User: How can an antibody grip a surface that mixes acidic and basic side chains with exposed backbone and small nonpolar patches? My target is an acyltransferase from Bacteroidota, possibly a single domain of it.

Target: MGLFITGQNIEIGNNVVVNRKVYLDGRIGITIKNNISISPEVYIVSMEHDPNDPMFATRGGVVTIDDNVWIGARAMILPGVHIGEGAVVAASAVVTKDVEPYQIVAGVPARPIGNRSRRVDYRCTYFPWFDTDIQR

Starting antibody Fv: VH: EVQLVESGGGLVQPGGSLRLSCAASGFTIDDYYMHWVRQAPGKGLEWVAKIATWADTIYYADSVKGRFTISADTSKNTAYLQMNSLRAEDTAVYYCSRQDYSEGQYNVYYWGQGTLVTVSS VL: DIQMTQSPSSLSASVGDRVTITCRASQDITLWLAWYQQKPGKAPKLLIYSAFLLLSGVPSRFSGSRSGTDFTLTISSLQPEDFATYYCQQYYSMYQRTFGQGTKVEIK

A model of the two together, with the target as the first chain:
Amino acid sequence: MGLFITGQNIEIGNNVVVNRKVYLDGRIGITIKNNISISPEVYIVSMEHDPNDPMFATRGGVVTIDDNVWIGARAMILPGVHIGEGAVVAASAVVTKDVEPYQIVAGVPARPIGNRSRRVDYRCTYFPWFDTDIQR
Amino acid sequence: EVQLVESGGGLVQPGGSLRLSCAASGFTIDDYYMHWVRQAPGKGLEWVAKIATWADTIYYADSVKGRFTISADTSKNTAYLQMNSLRAEDTAVYYCSRQDYSEGQYNVYYWGQGTLVTVSS
Amino acid sequence: DIQMTQSPSSLSASVGDRVTITCRASQDITLWLAWYQQKPGKAPKLLIYSAFLLLSGVPSRFSGSRSGTDFTLTISSLQPEDFATYYCQQYYSMYQRTFGQGTKVEIK
Repeated sequence: MGLFITGQNIEIGNNVVVNRKVYLDGRIGITIKNNISISPEVYIVSMEHDPNDPMFATRGGVVTIDDNVWIGARAMILPGVHIGEGAVVAASAVVTKDVEPYQIVAGVPARPIGNRSRRVDYRCTYFPWFDTDIQR
Repeated sequence: EVQLVESGGGLVQPGGSLRLSCAASGFTIDDYYMHWVRQAPGKGLEWVAKIATWADTIYYADSVKGRFTISADTSKNTAYLQMNSLRAEDTAVYYCSRQDYSEGQYNVYYWGQGTLVTVSS
Repeated sequence: DIQMTQSPSSLSASVGDRVTITCRASQDITLWLAWYQQKPGKAPKLLIYSAFLLLSGVPSRFSGSRSGTDFTLTISSLQPEDFATYYCQQYYSMYQRTFGQGTKVEIK
């Protein structure tokens, strides 16, 4: 239940969790690499209309999500965005620009609010939101 | 209109320093990647550095790391490249460029016309 | 570092010819590959981004494609204004950008 996919240009790597009501628009392209958690109700869109084209032509940009990324619930990832290795997208963020490796971004539009420790914290900084949020 | 105007190039001795400027107009540099890219005479393109002010991040090519410093002054809408300990192999035309990723814009590099740096005894 | 190996280094062609230029990445870069055109004395001009998306205003005779780590720029029918040097560039690595060494397209 809940995963919505449009377009055929979606590549998903290993150890990827895609939760309920995630929306993937792969008409231009979405690459999701390895060890990634995508929380419920995340929207990843690779296509849009070009507002500067007199005919309102379809435009887009490939979205790439690198290894070890965590995307919070109801976040939106817009066309052309590259989310760098180890980054965290906070819940409800609207990501309009690339997220640098190991940064934590939040808000509308998303901005850096902190940094995640590299590699040494991989085990220790696994976010427990997925382990404990199933409550009635 | 988007414009990028580089300045500050010139002749300098090995070991010397120069500061290049990239004055931007038609957009605000704090919403974009700003890059420096160089091209030695008769050679190909070589990326030098980038800055993303919204993410407080800066990266350099290995060939210039420790000698060059990229910076930006958002109040003047200008990017800079401070070049220290210059070597003959740093002789090139230096281009400033902008990279877009915002929704509703193209993923487009805009380029300035370049400024020549010559490192010679 | 991601190396971009571009071939050929030069080619001669006539107006109307189909021209193919290739670029191989040393590792997976997904679709984060751009093609630039540069004429003597001018700044480079972006033609294609995301491996296959044409920039607005670029003629449809230009196209890009990908097979794994191999990328191709094709000019379906060469025009007089297409004689230039062409560069591929990866922008997948957020730490560095890397250009191919260039392909000079000359009049036969």

Reply: It has to pair charges and replace the hydrogen bonds that water supplies, while fitting the surface. Every structure and outcome here comes from computation, with no assay behind it. Numbering is sequential along each chain.

User: What does heavy-chain Y106Q do in CDR-H3?

Reply: Predicted binding is unchanged. Glutamine rests against target R59 as tyrosine does, so that contact seems not to need a ring. The starting design stays.

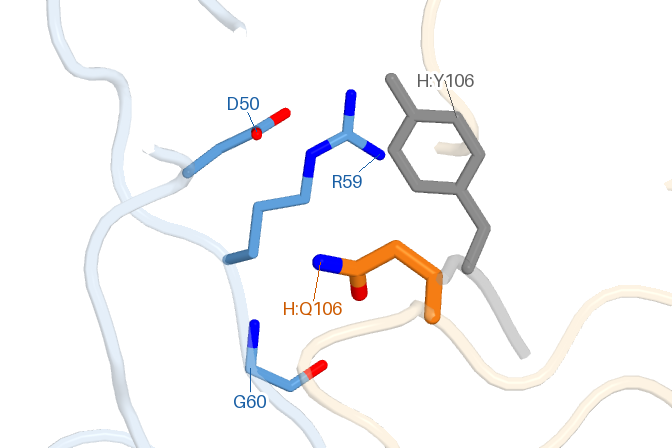
Heavy-chain Y106Q near target R59, with the old side chain gray, the new one orange and target residues blue. The close-ups each come from a single predicted structure, whose polar contacts are dashed; the text goes by what most predictions agree on, which may be fewer bonds.

User: And heavy-chain E103S+Y106W with light-chain D28E+Y95L?

Reply: Predicted binding is greatly reduced. The starting tyrosines touch target R59, P101 and R118, but this design cannot be placed reliably, so contacts cannot explain the loss.

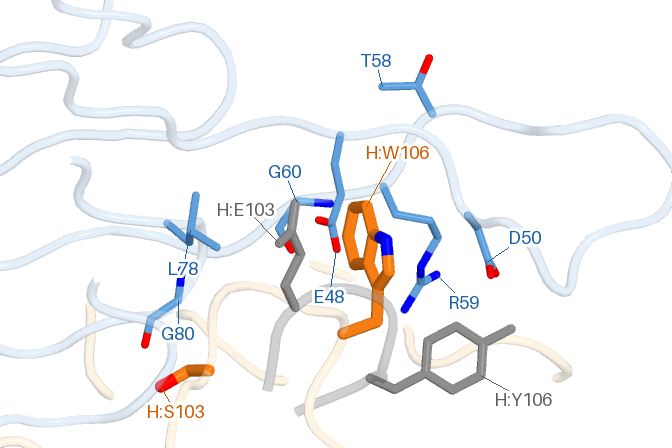
Heavy-chain E103S+Y106W, laid onto the earlier pose, near target E48 and R59.

User: What about heavy-chain Y33P in CDR-H1?

Reply: Predicted binding holds level. Proline gives up the tyrosine's hydrogen bonds to target D98 and E100, but heavy-chain K50 gains a salt bridge to E100, which may compensate. The swap is not kept.

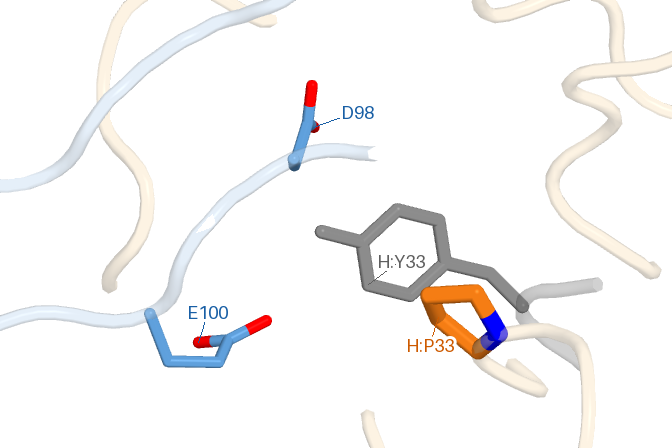
Heavy-chain Y33P near target D98 and E100.

User: Light-chain W32N, in CDR-L1?

Reply: It is predicted to improve binding greatly, giving the best design so far. Asparagine keeps the hydrogen bond to target T64 while shedding tryptophan's packing against T64 and H82. Heavy-chain Y101 gains a hydrogen bond to target D98, and light-chain Y49 one to target G60's backbone. The smaller side chain may let neighboring loops settle closer.

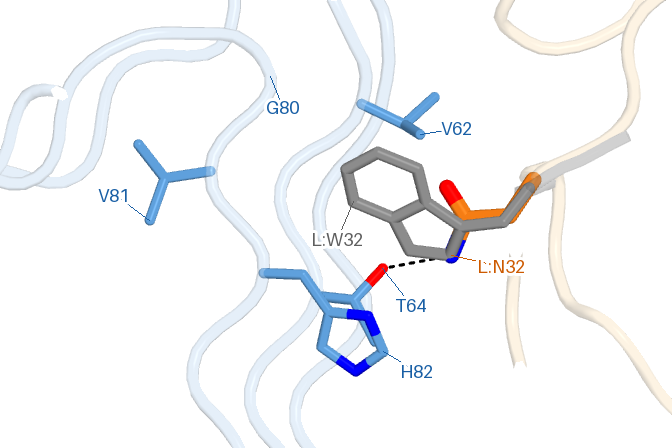
Light-chain W32N near target T64 and H82.

User: Building on that, heavy-chain S102P?

Reply: Predicted binding stays the same, so serine remains. Proline lies against target P79, G80 and V81, where serine has no stable contact, but extra contact need not bring a gain.

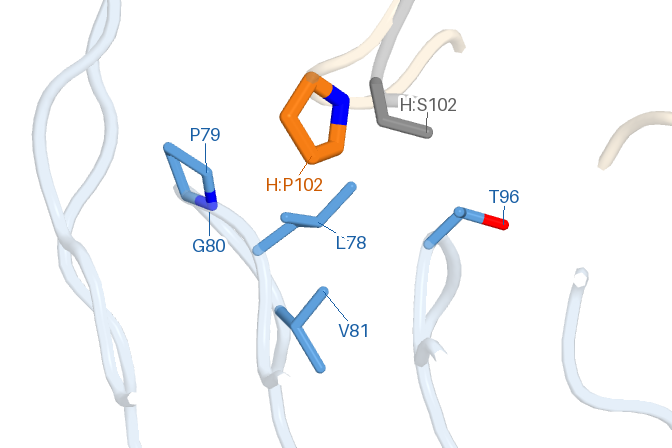
Heavy-chain S102P near target P79, G80 and V81.

User: Light-chain Y49V+Y95K?

Reply: Predicted binding is unchanged, and neither is kept. The framework valine loses the bond to target G60, and the CDR-L3 lysine leaves target P101. Both contacts look dispensable here, perhaps because light-chain M94 gains packing on target G84 and V99.

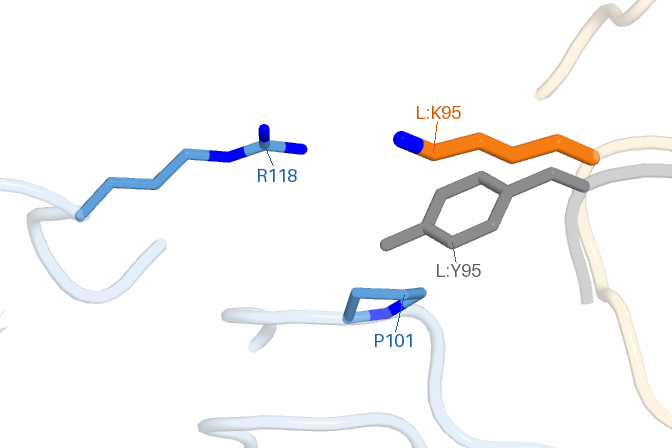
Light-chain Y95K near target P101 and R118.

User: Heavy-chain A55S+T57I with light-chain Y91K+M94G?

Reply: The set is predicted to destabilize the complex severely. Light-chain M94 spans target H82, D98, E100 and P101, whereas glycine only grazes E100. In CDR-H2, serine loses alanine's backbone bond to target Q103, while isoleucine still meets E100. The lysine makes no lasting contact. Lost methionine packing is a plausible cause, though not isolated.

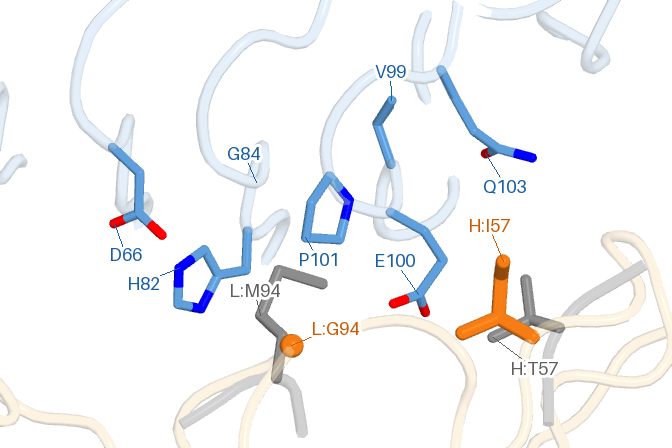
Light-chain M94G and heavy-chain T57I near target H82, E100 and P101.

User: Heavy-chain Y59D with light-chain Y92R?

Reply: Predicted binding falls sharply. Aspartate replaces a hydrogen bond to target E100 with a nearby like charge. Arginine trades tyrosine's contacts with target T64 and H82 for a salt bridge to D66, but sits close to positive K33. Either repulsion could contribute.

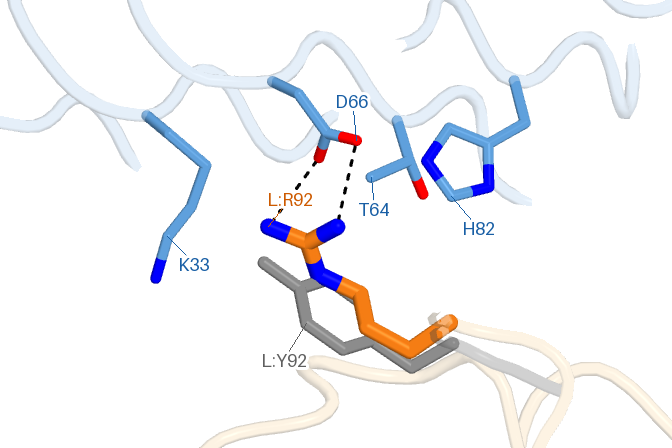
Light-chain Y92R near target K33, D66 and H82.

User: Heavy-chain G104N with light-chain M94K?

Reply: Together they are predicted to impair binding greatly. Asparagine adds hydrogen bonds to the backbone of target V62 and G80, and lysine pairs with target E100. However, of methionine's packing partners only H82 remains, and backbone bonds to target K97 and H82 vanish elsewhere. The new polar contacts may not repay those losses.

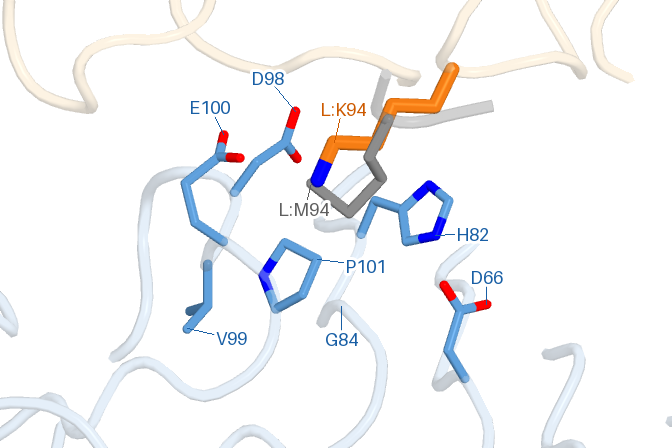
Light-chain M94K near target H82, E100 and P101.

User: Light-chain T30Q, in CDR-L1?

Reply: Predicted binding is reduced. Both side chains lie against target T31, so the local contact offers no explanation. Farther away, hydrogen bonds rearrange and heavy-chain Y101 loses its side-chain hold on target D98.

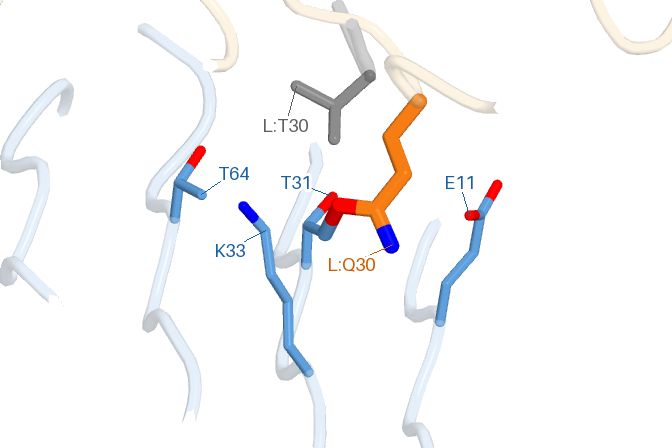
Light-chain T30Q near target E11 and T31.

User: Heavy-chain S102T+G104W?

Reply: Predicted binding barely moves, and the pair is left behind. Threonine, like serine, finds no steady partner. Tryptophan covers target E48 through P51, where glycine merely brushes R59. There is room for bulk, but covering polar groups may cost what the packing earns.

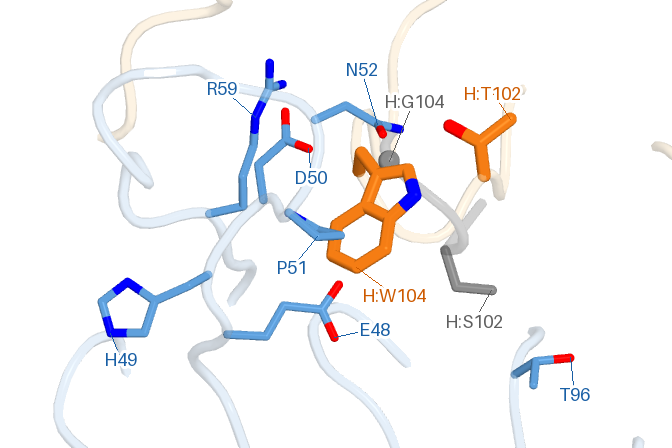
Heavy-chain S102T+G104W near target E48, H49, D50 and P51.

User: Heavy-chain E103Y with light-chain T30H?

Reply: Predicted binding is improved, and both join W32N in the best design so far. Glutamate hardly reaches target R59, whereas tyrosine lies against E48, L78, P79 and T96 and bonds to T96 backbone to backbone. Histidine extends threonine's contact with target T31 to I10 and E11, and hydrogen-bonds to T31. Both rings combine packing with polarity, which suits these mixed patches, but their contributions cannot be separated.

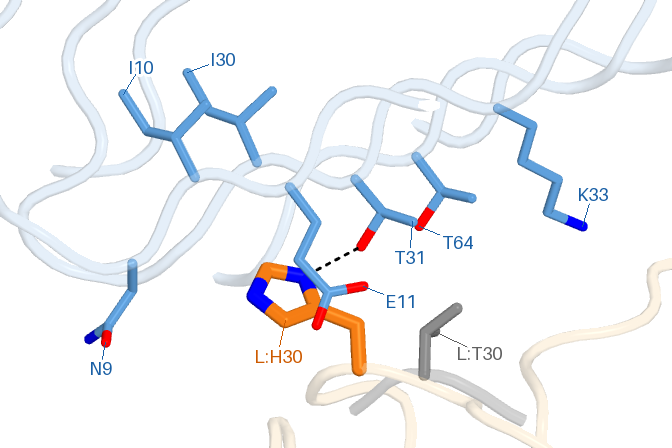
Light-chain T30H near target I10, E11 and T31.

User: From there, light-chain M94Q+Q96R?

Reply: The pair is predicted to impair binding. Glutamine at 94 keeps target H82 and P101 and hydrogen-bonds to E100, but loses methionine's contacts with G84 and D98. Position 96 has no firm partner before or after. A nonpolar side chain may fit 94 better.

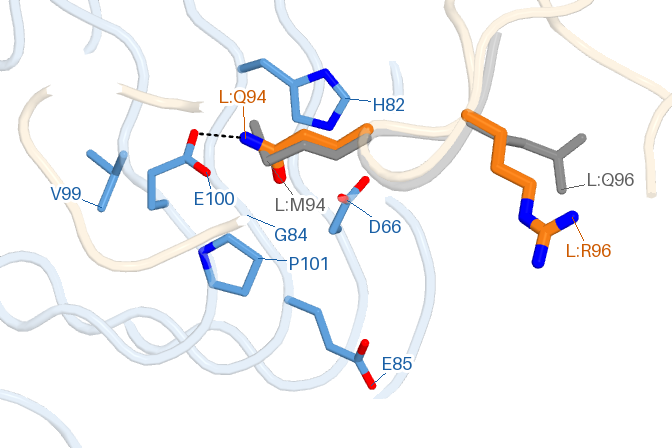
Light-chain M94Q+Q96R near target H82, G84 and E100.

User: Heavy-chain Y59S with light-chain Y95D?

Reply: Predicted binding is greatly reduced. Serine cannot maintain tyrosine's bond to target E100. Aspartate gives up a bond to target E85 and packing on P101, and brings negative charge near E100, probably compounding the loss.

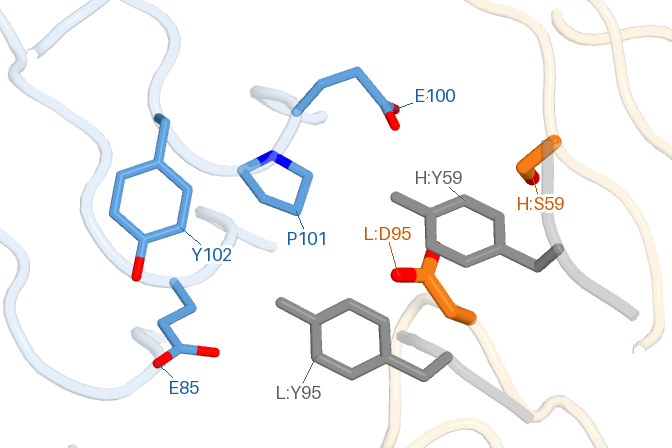
Heavy-chain Y59S and light-chain Y95D near target E85, E100 and P101.

User: Heavy-chain I29D+Q99R+Y101K with light-chain Y91K?

Reply: These are predicted to stabilize the complex, and all carry into the best design so far. Heavy-chain positions 29 and 99, previously unengaged, form salt bridges with target K97 and D98 respectively. Heavy-chain K101 gives up tyrosine's contacts with those two and bonds to the backbone of target P79 and T96. Light-chain 91 remains marginal near target H82. Charge matching probably helps, though no swap is isolated.

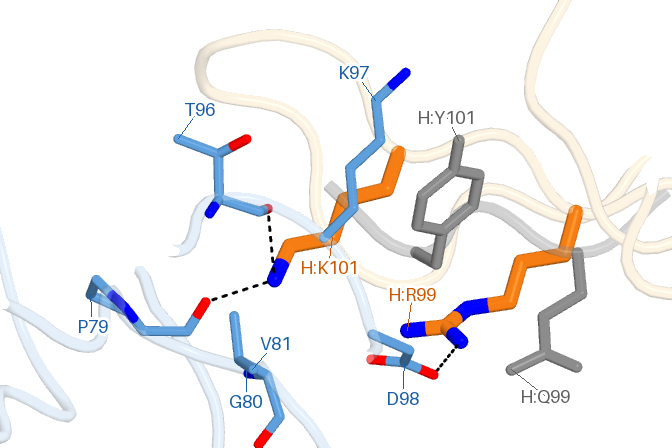
Heavy-chain Q99R+Y101K near target P79, T96 and D98, with the old binder laid onto the new pose.

User: Heavy-chain Y33F+W54Y+Y59F with light-chain L31E?

Reply: Predicted binding drops steeply. The phenylalanines lack the hydroxyls that bond to target E100 and, from position 33, D98. Tyrosine at 54 loses tryptophan's packing on both acids. Glutamate exchanges leucine's packing on target N9 for a hydrogen bond. Stripping several partners from the acids at once is the likely cost.

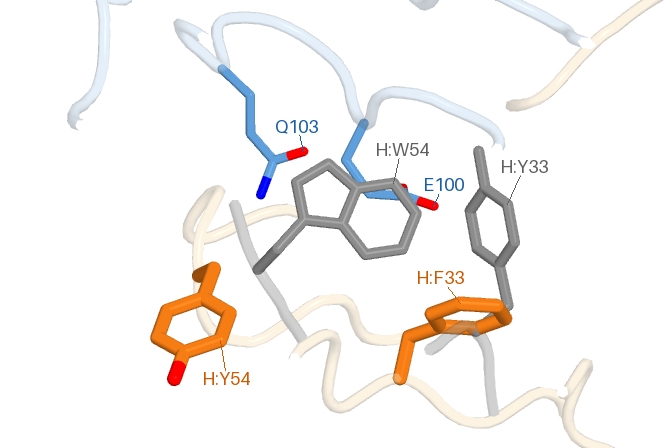
Heavy-chain Y33F+W54Y near target E100 and Q103, with the old binder laid onto the new pose.

User: Which design is best overall, and what does this target want?

Reply: The best carries heavy-chain I29D+Q99R+Y101K+E103Y and light-chain T30H+W32N+Y91K. Its modelled interface is confident, and its predicted binding is greatly improved over the start.

Final sequences: VH: EVQLVESGGGLVQPGGSLRLSCAASGFTDDDYYMHWVRQAPGKGLEWVAKIATWADTIYYADSVKGRFTISADTSKNTAYLQMNSLRAEDTAVYYCSRRDKSYGQYNVYYWGQGTLVTVSS VL: DIQMTQSPSSLSASVGDRVTITCRASQDIHLNLAWYQQKPGKAPKLLIYSAFLLLSGVPSRFSGSRSGTDFTLTISSLQPEDFATYYCQQKYSMYQRTFGQGTKVEIK

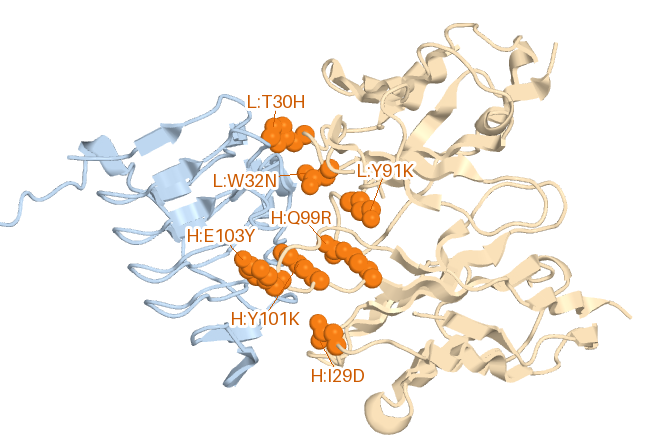
The final complex, with the target pale blue, the binder pale orange and changed side chains as orange spheres.

The predictions favor matching the target's K97 to E100 loop: heavy-chain D29 and D31 for K97, R99 for D98, and hydroxyls from Y33, T57 and Y59 around E100, with W54 packed alongside. Heavy-chain K101 supplies donors to nearby backbone. Heavy-chain Y103 has no steady contact in the final model, so its role is uncertain.

On the light chain, they favor a small polar residue at 32 by target T64, the clearest single-swap gain, along with histidine at 30 by target T31 and methionine at 94 across target H82 and P101.

They disfavor acids near target E100 and replacing heavy-chain Y59 or light-chain M94, although those swaps always come with others. Added packing from heavy-chain 102 or 104 brings no predicted benefit in these designs.